The target is an AAA-ATPase-like domain-containing protein from Lachnospiraceae, possibly a single domain of it: MLRSSAQSGKGYSDILILIRSVSMGIVVELKYSESRNLEAACLQALAQIEEKNYADQLIEEDMTTILKYGIACRRNTCMVKMAERTKQ

The starting design is a 68-residue minibinder: MVDVRVRIRSSNFPPERIVAVIYRILRESVDEDSLTLDVEIVDSDGRSLSRRFTAEELRRIAQDADIL

Folding the sequences together gives this model.
Amino acid sequence: MLRSSAQSGKGYSDILILIRSVSMGIVVELKYSESRNLEAACLQALAQIEEKNYADQLIEEDMTTILKYGIACRRNTCMVKMAERTKQ
Amino acid sequence: MVDVRVRIRSSNFPPERIVAVIYRILRESVDEDSLTLDVEIVDSDGRSLSRRFTAEELRRIAQDADIL
Repeated sequence: MLRSSAQSGKGYSDILILIRSVSMGIVVELKYSESRNLEAACLQALAQIEEKNYADQLIEEDMTTILKYGIACRRNTCMVKMAERTKQ
Repeated sequence: MVDVRVRIRSSNFPPERIVAVIYRILRESVDEDSLTLDVEIVDSDGRSLSRRFTAEELRRIAQDADIL
């Protein structure tokens, strides 16, 4: 990217996991958090998955079970939150 | 015997952190004894790397991560 200045101190990753043998797709939003409240950060990551429709690609690839994970890391610690399953 | 494909768009996370997270998720969703992971990591610049991980490699990587 051309910008490298103060655009963001936050890192994030969109992770798609496909397990075709059981038609399961998993979408993960992984982000750094400056806050010690990792649970709130995980919930924000989950909300971003819904807001940006990150699961749409899994539906297009015919996954019948879709899991959604919001993951927030601070320093050396990560917290994992799973949303409700969605079956297609 | 479970073949898993992963596509990752990451700009700022070390690859070992990403793999540890993937393993943490998969061990709750599939039988880890038969897990074979085929990971494709695509960074924000569109470059991709592919690597196959055995369950033993994943467990070793996950041991070094502090994931709640």

The site lies mostly on the target's β-strands. The binder's first strand pairs with the backbone of target D14, L16 and L18, while its first helix covers a hydrophobic surface that includes target I15, I26, V28 and Y69. All structures and outcomes here are computed, and none has been tested experimentally. Each variant mutates the best binder so far, called the reference.

The first variant is R5F/I8R/D66Q. In the reference, R5 pairs with the backbone of target L18, I8 rests on target I15, and D66 hydrogen-bonds to target T77 and C78. The variant is predicted to bind less avidly than the reference and is dropped. No reliable pose emerges. Putting a charge against target I15 is a plausible cause, although the three mutations cannot be separated.

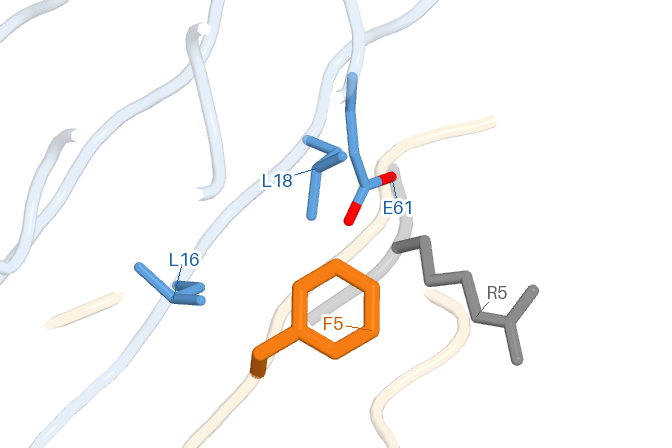
R5F overlaid on the reference pose, with the old side chain gray, the new one orange, and target L16, L18 and E61 blue. Dashes in these pictures mark polar contacts in a single prediction; only those that persist from model to model count as bonds in the text.

R5E/S29Y changes R5 again, along with a helix serine that only grazes target M24, I26, L67 and Y69. When the pair is introduced, predicted binding improves, making this the reference. E5 keeps the backbone pairing and adds a salt bridge to target R20. Y29 lies against target M24, I26 and L67 and hydrogen-bonds to target Y69. Both the complementary charge and the better-filled hydrophobic patch could contribute.

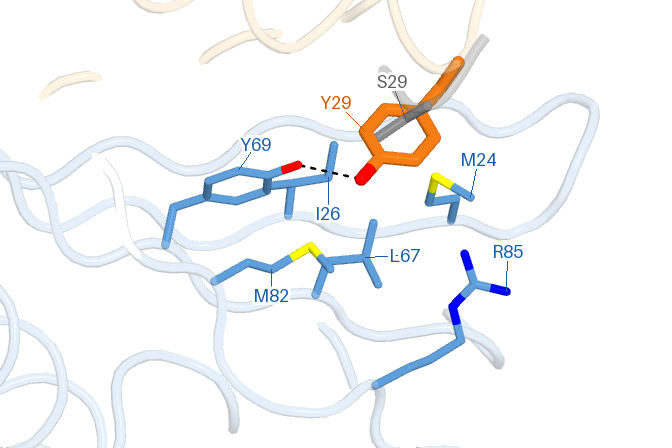
S29Y with target M24, I26, L67 and Y69.

V4A/L26K/Y29G replaces that tyrosine, together with V4, which touches target I19, and L26, which touches target I17 and I19. The prediction classes it as strongly affinity-reducing, and it is discarded. The binder has no dependable placement, probably because trimming two side chains and charging a third strips away hydrophobic packing.

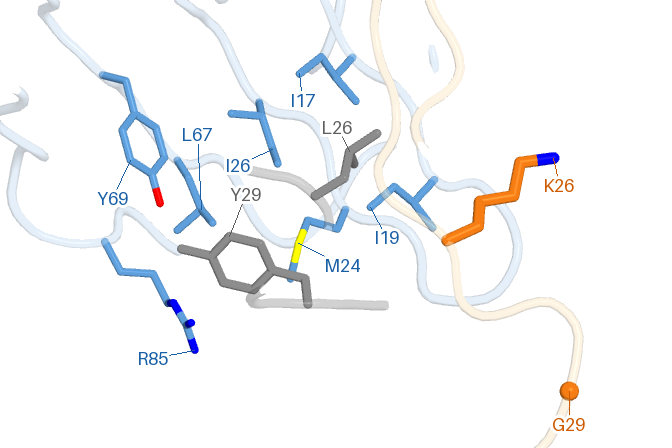
Y29G and L26K overlaid on the reference pose, with target I17, I19, M24 and Y69.

V4I/R7A/R9N alters the first strand. V4 sits on target I19, R7 and R9 pair with target L16 and D14, and R7 also forms a salt bridge with target E61. The variant is expected to bind less tightly, so the reference stands. The packing at position 4 and both pairings survive, and N9 meets target Y12, but the pose shifts and binder S10 and S11 lose their hydrogen bonds to that tyrosine. Losing the R7 salt bridge may also matter.

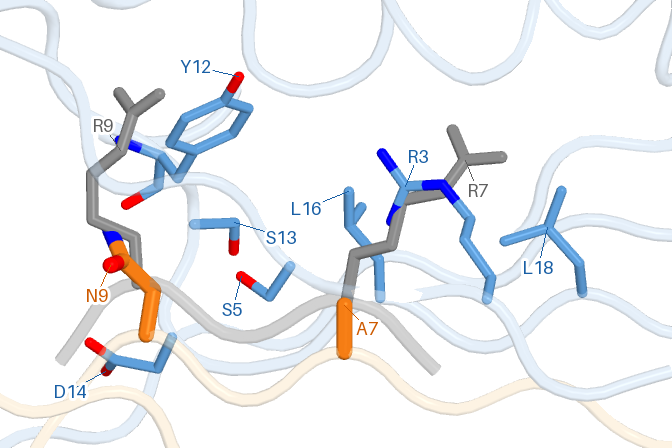
R7A and R9N with target Y12, D14 and L16.

In N12G/R17E/I18L, the original loop residue N12 brushes target G11 and Y32. In the helix, R17 hydrogen-bonds to target R75 and N76, and I18 contacts target S13 and I15. With these mutations, modelled binding improves, and all three are carried forward. G12 and L18 touch the target only lightly, and E17 has no consistent partner. Elsewhere, binder I67 gains target C73 while binder V21 loses target L30. These contacts do not explain the gain.

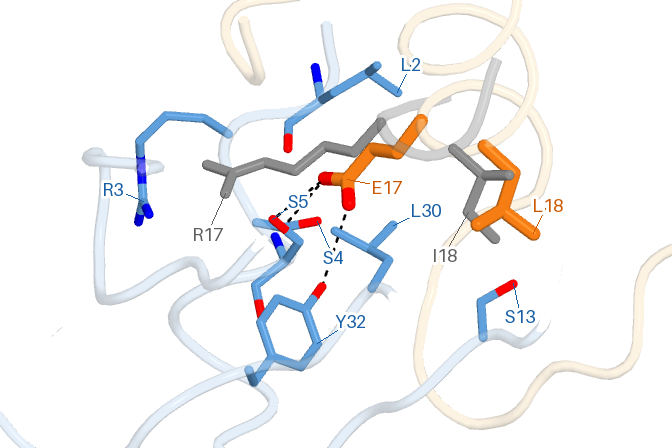
R17E and I18L with target L2, S13, L30 and Y32.

V6L/L18F/D64L changes V6, which rests on target I17, the lightly engaged L18, and D64, a second-helix residue without a lasting target contact. It is computed to be strongly affinity-reducing and is set aside. No trustworthy pose is found. The larger side chains at 6 and 18 may crowd the region where strand and helix meet the target.

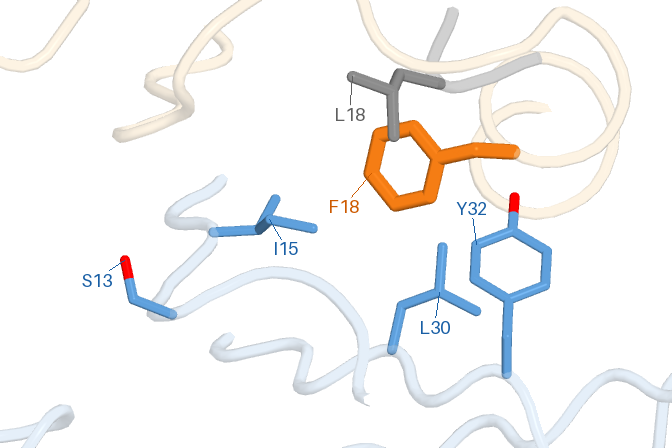
L18F with target S13, I15, L30 and Y32.

L26K/I67Y replaces the leucine on target I17 and I19 and a tail isoleucine on target C73 and C78. The variant is predicted to bind far less avidly, and the reference stays. Again the pose is unresolved. Both variants carrying L26K fare very poorly, suggesting that lysine is unwelcome against these isoleucines, though neither isolates it.

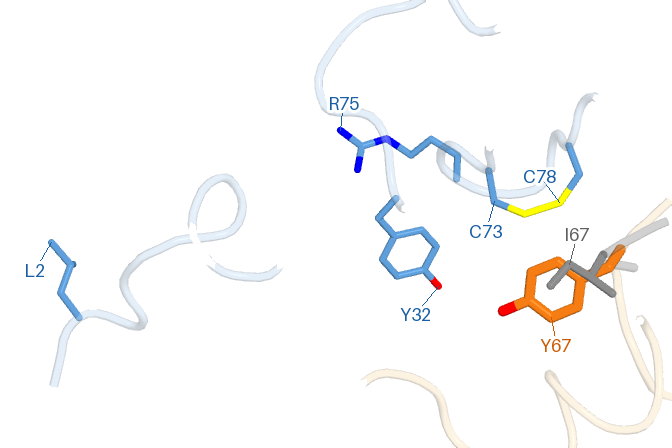
I67Y with target Y32, C73 and C78.

S11A/F13K acts at the end of the first strand. S11 pairs with target Y12, and F13, in the following loop, nestles among target G11, Y12, L30, K31 and Y32. Introducing the pair weakens predicted binding, so it is not kept. Neither new residue holds a steady contact. Lysine is probably a poor substitute for a ring that offers so much nonpolar surface.

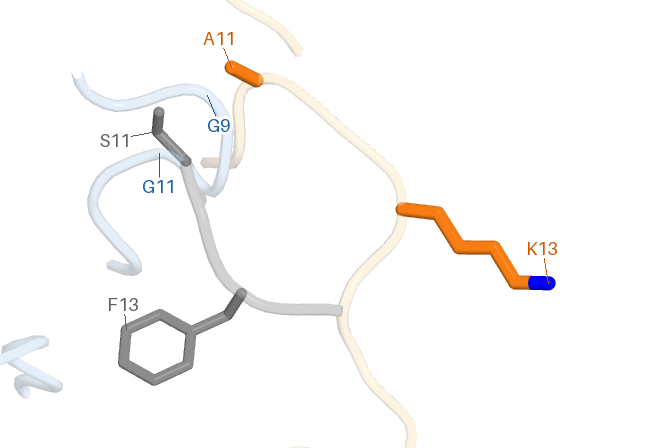
F13K and S11A with target G9 and G11, the reference binder overlaid on the variant's pose.

I22V shortens a helix residue lying on target I15 and I17. It is classed as affinity-enhancing in the prediction and joins the reference. V22 touches the same two isoleucines, while binder V6 loses its contact with target I17. A smaller branched side chain may let the helix seat more comfortably, but the contacts alone give no clear reason.

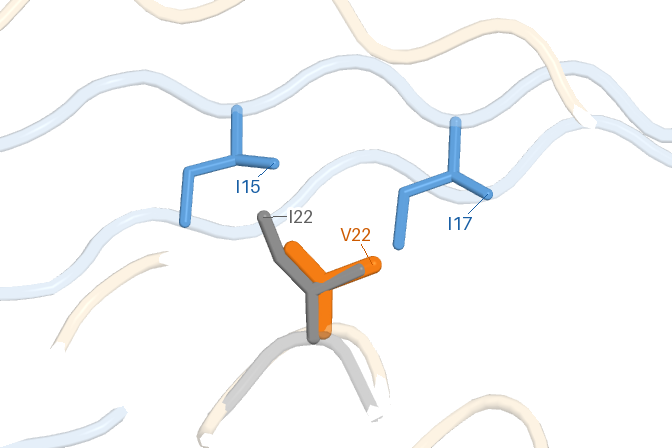
I22V with target I15 and I17.

R9H changes the strand residue paired with target D14. The variant is expected to bind about as well as the reference, which keeps R9. Histidine makes the same backbone hydrogen bond, so this position seems to work mainly through its main chain.

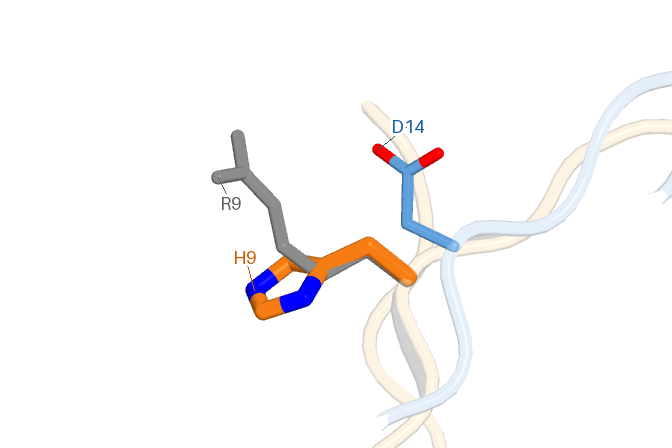
R9H with target D14.

F13M replaces the ring lodged between target G11 and Y12 and target L30 to Y32. When it is introduced, predicted binding is essentially unchanged, and F13 stays. Methionine reaches all the same residues, which suggests that a sizeable nonpolar side chain suffices without being aromatic.

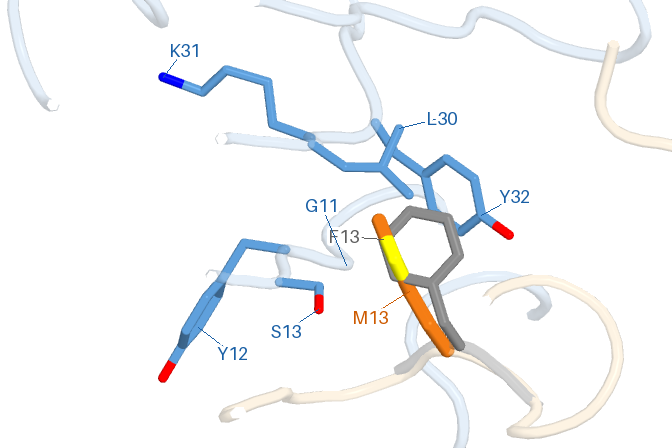
F13M with target G11, Y12, L30, K31 and Y32.

S11K changes the serine that both pairs with and leans on target Y12. It is computed to be affinity-neutral and is not adopted. Lysine preserves both interactions, as is reasonable where the hydrogen bond belongs to the backbone.

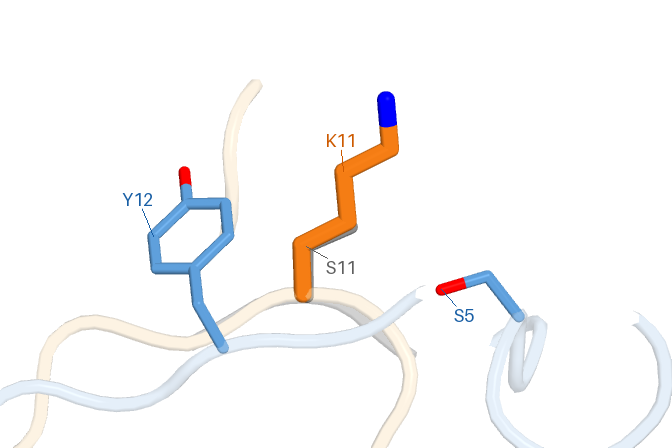
S11K with target S5 and Y12.

S11R/V42E alters the same serine and a second-strand valine with no regular target partner. The variant is predicted to bind about as avidly as the reference, which is retained. R11 still pairs with target Y12, though it no longer packs against it. E42 stays out of contact, so its charge probably matters little to the interface.

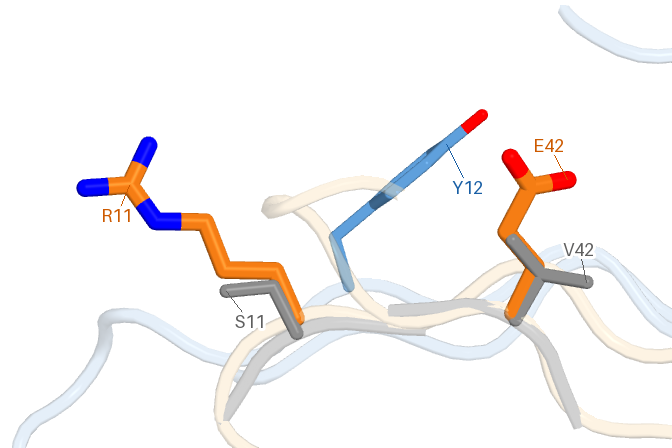
S11R and V42E with target Y12.

S11A, now alone, removes the hydroxyl from the residue beside target Y12. This leaves modelled binding much the same, and S11 remains. Alanine keeps both the pairing and the packing. That points to F13K as the likelier culprit in S11A/F13K, although the reference has since acquired I22V.

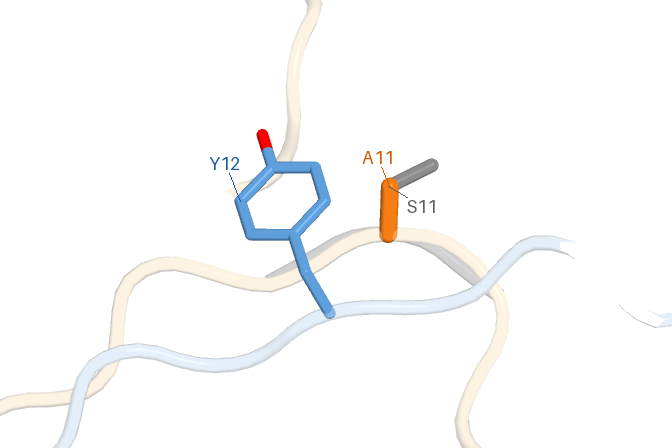
S11A with target Y12.

Y29F removes the hydroxyl from the tyrosine that hydrogen-bonds to target Y69. The predicted classification is affinity-neutral, and the reference keeps Y29. Phenylalanine loses that bond but still covers target M24, I26 and L67, implying that the ring's packing matters more than the hydrogen bond.

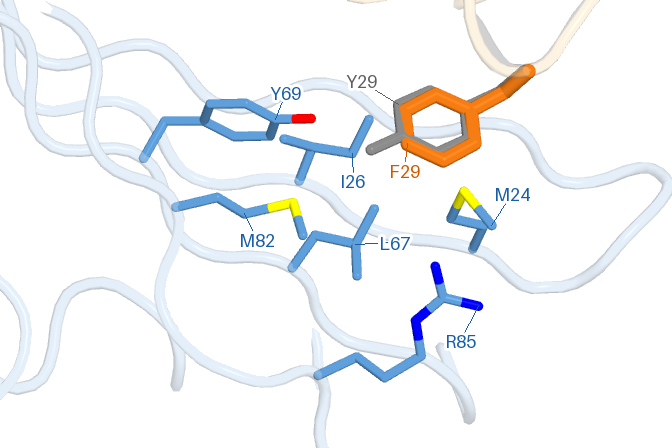
Y29F with target M24, I26, L67 and Y69.

R7H/L18I/I25Y changes the arginine bridged to target E61, the leucine skimming target S13 and L30, and a helix isoleucine seated on target I26, V28 and Y69. The variant is expected to bind far less avidly and is dropped. H7 keeps the backbone pairing without the salt bridge, I18 touches target I15, and Y25 leaves the isoleucine's partners for target V80. Tyrosine may be too bulky for that seat, and the missing salt bridge may add to the cost.

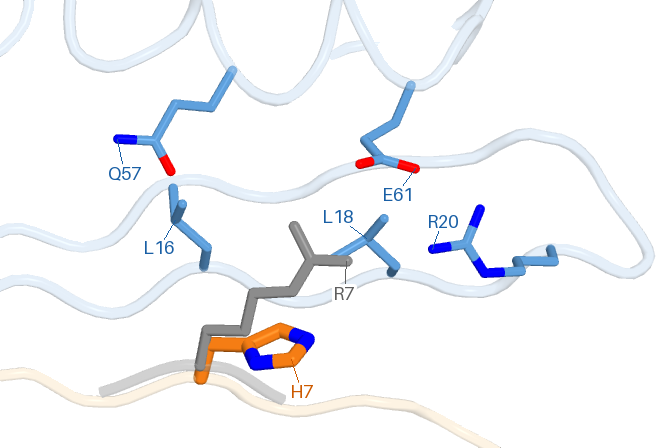
R7H with target L16, R20 and E61.

The best design, predicted to bind far better than the start, carries R5E/N12G/R17E/I18L/I22V/S29Y: MVDVEVRIRSSGFPPEELVAVVYRILREYVDEDSLTLDVEIVDSDGRSLSRRFTAEELRRIAQDADIL

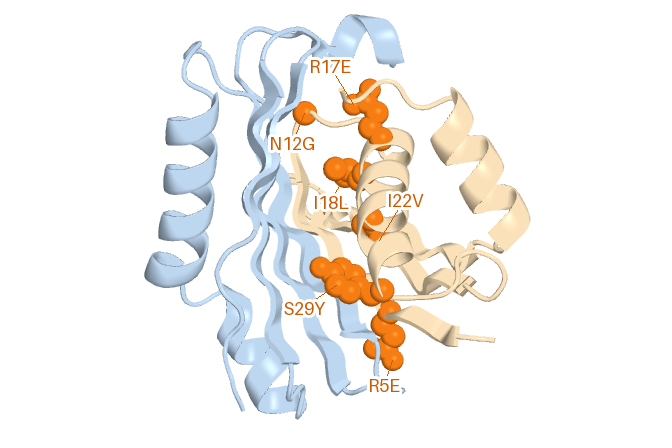
The final complex, with the target pale blue, the binder pale orange, and side chains that differ from the start as orange spheres.

The predictions favor a binder that extends the target's sheet, with positions 5, 7, 9 and 11 pairing with target L18, L16, D14 and Y12. Position 9 accepts histidine, and position 11 takes small or long basic side chains. Glutamate at 5 and arginine at 7 complement target R20 and E61, respectively, though each also lies near a like charge and neither is tested alone.

Beside that strand, they favor well-fitted nonpolar side chains: phenylalanine or methionine at 13, valine over isoleucine at 22, and an aromatic ring at 29, with V4, I8, I25, L26 and I67 left in place. They argue against positive charge at 8, 13 or 26, aromatic bulk at 18, 25 or 67, and stripping the side chains at 4 and 29, although each of these warnings comes from variants with several mutations.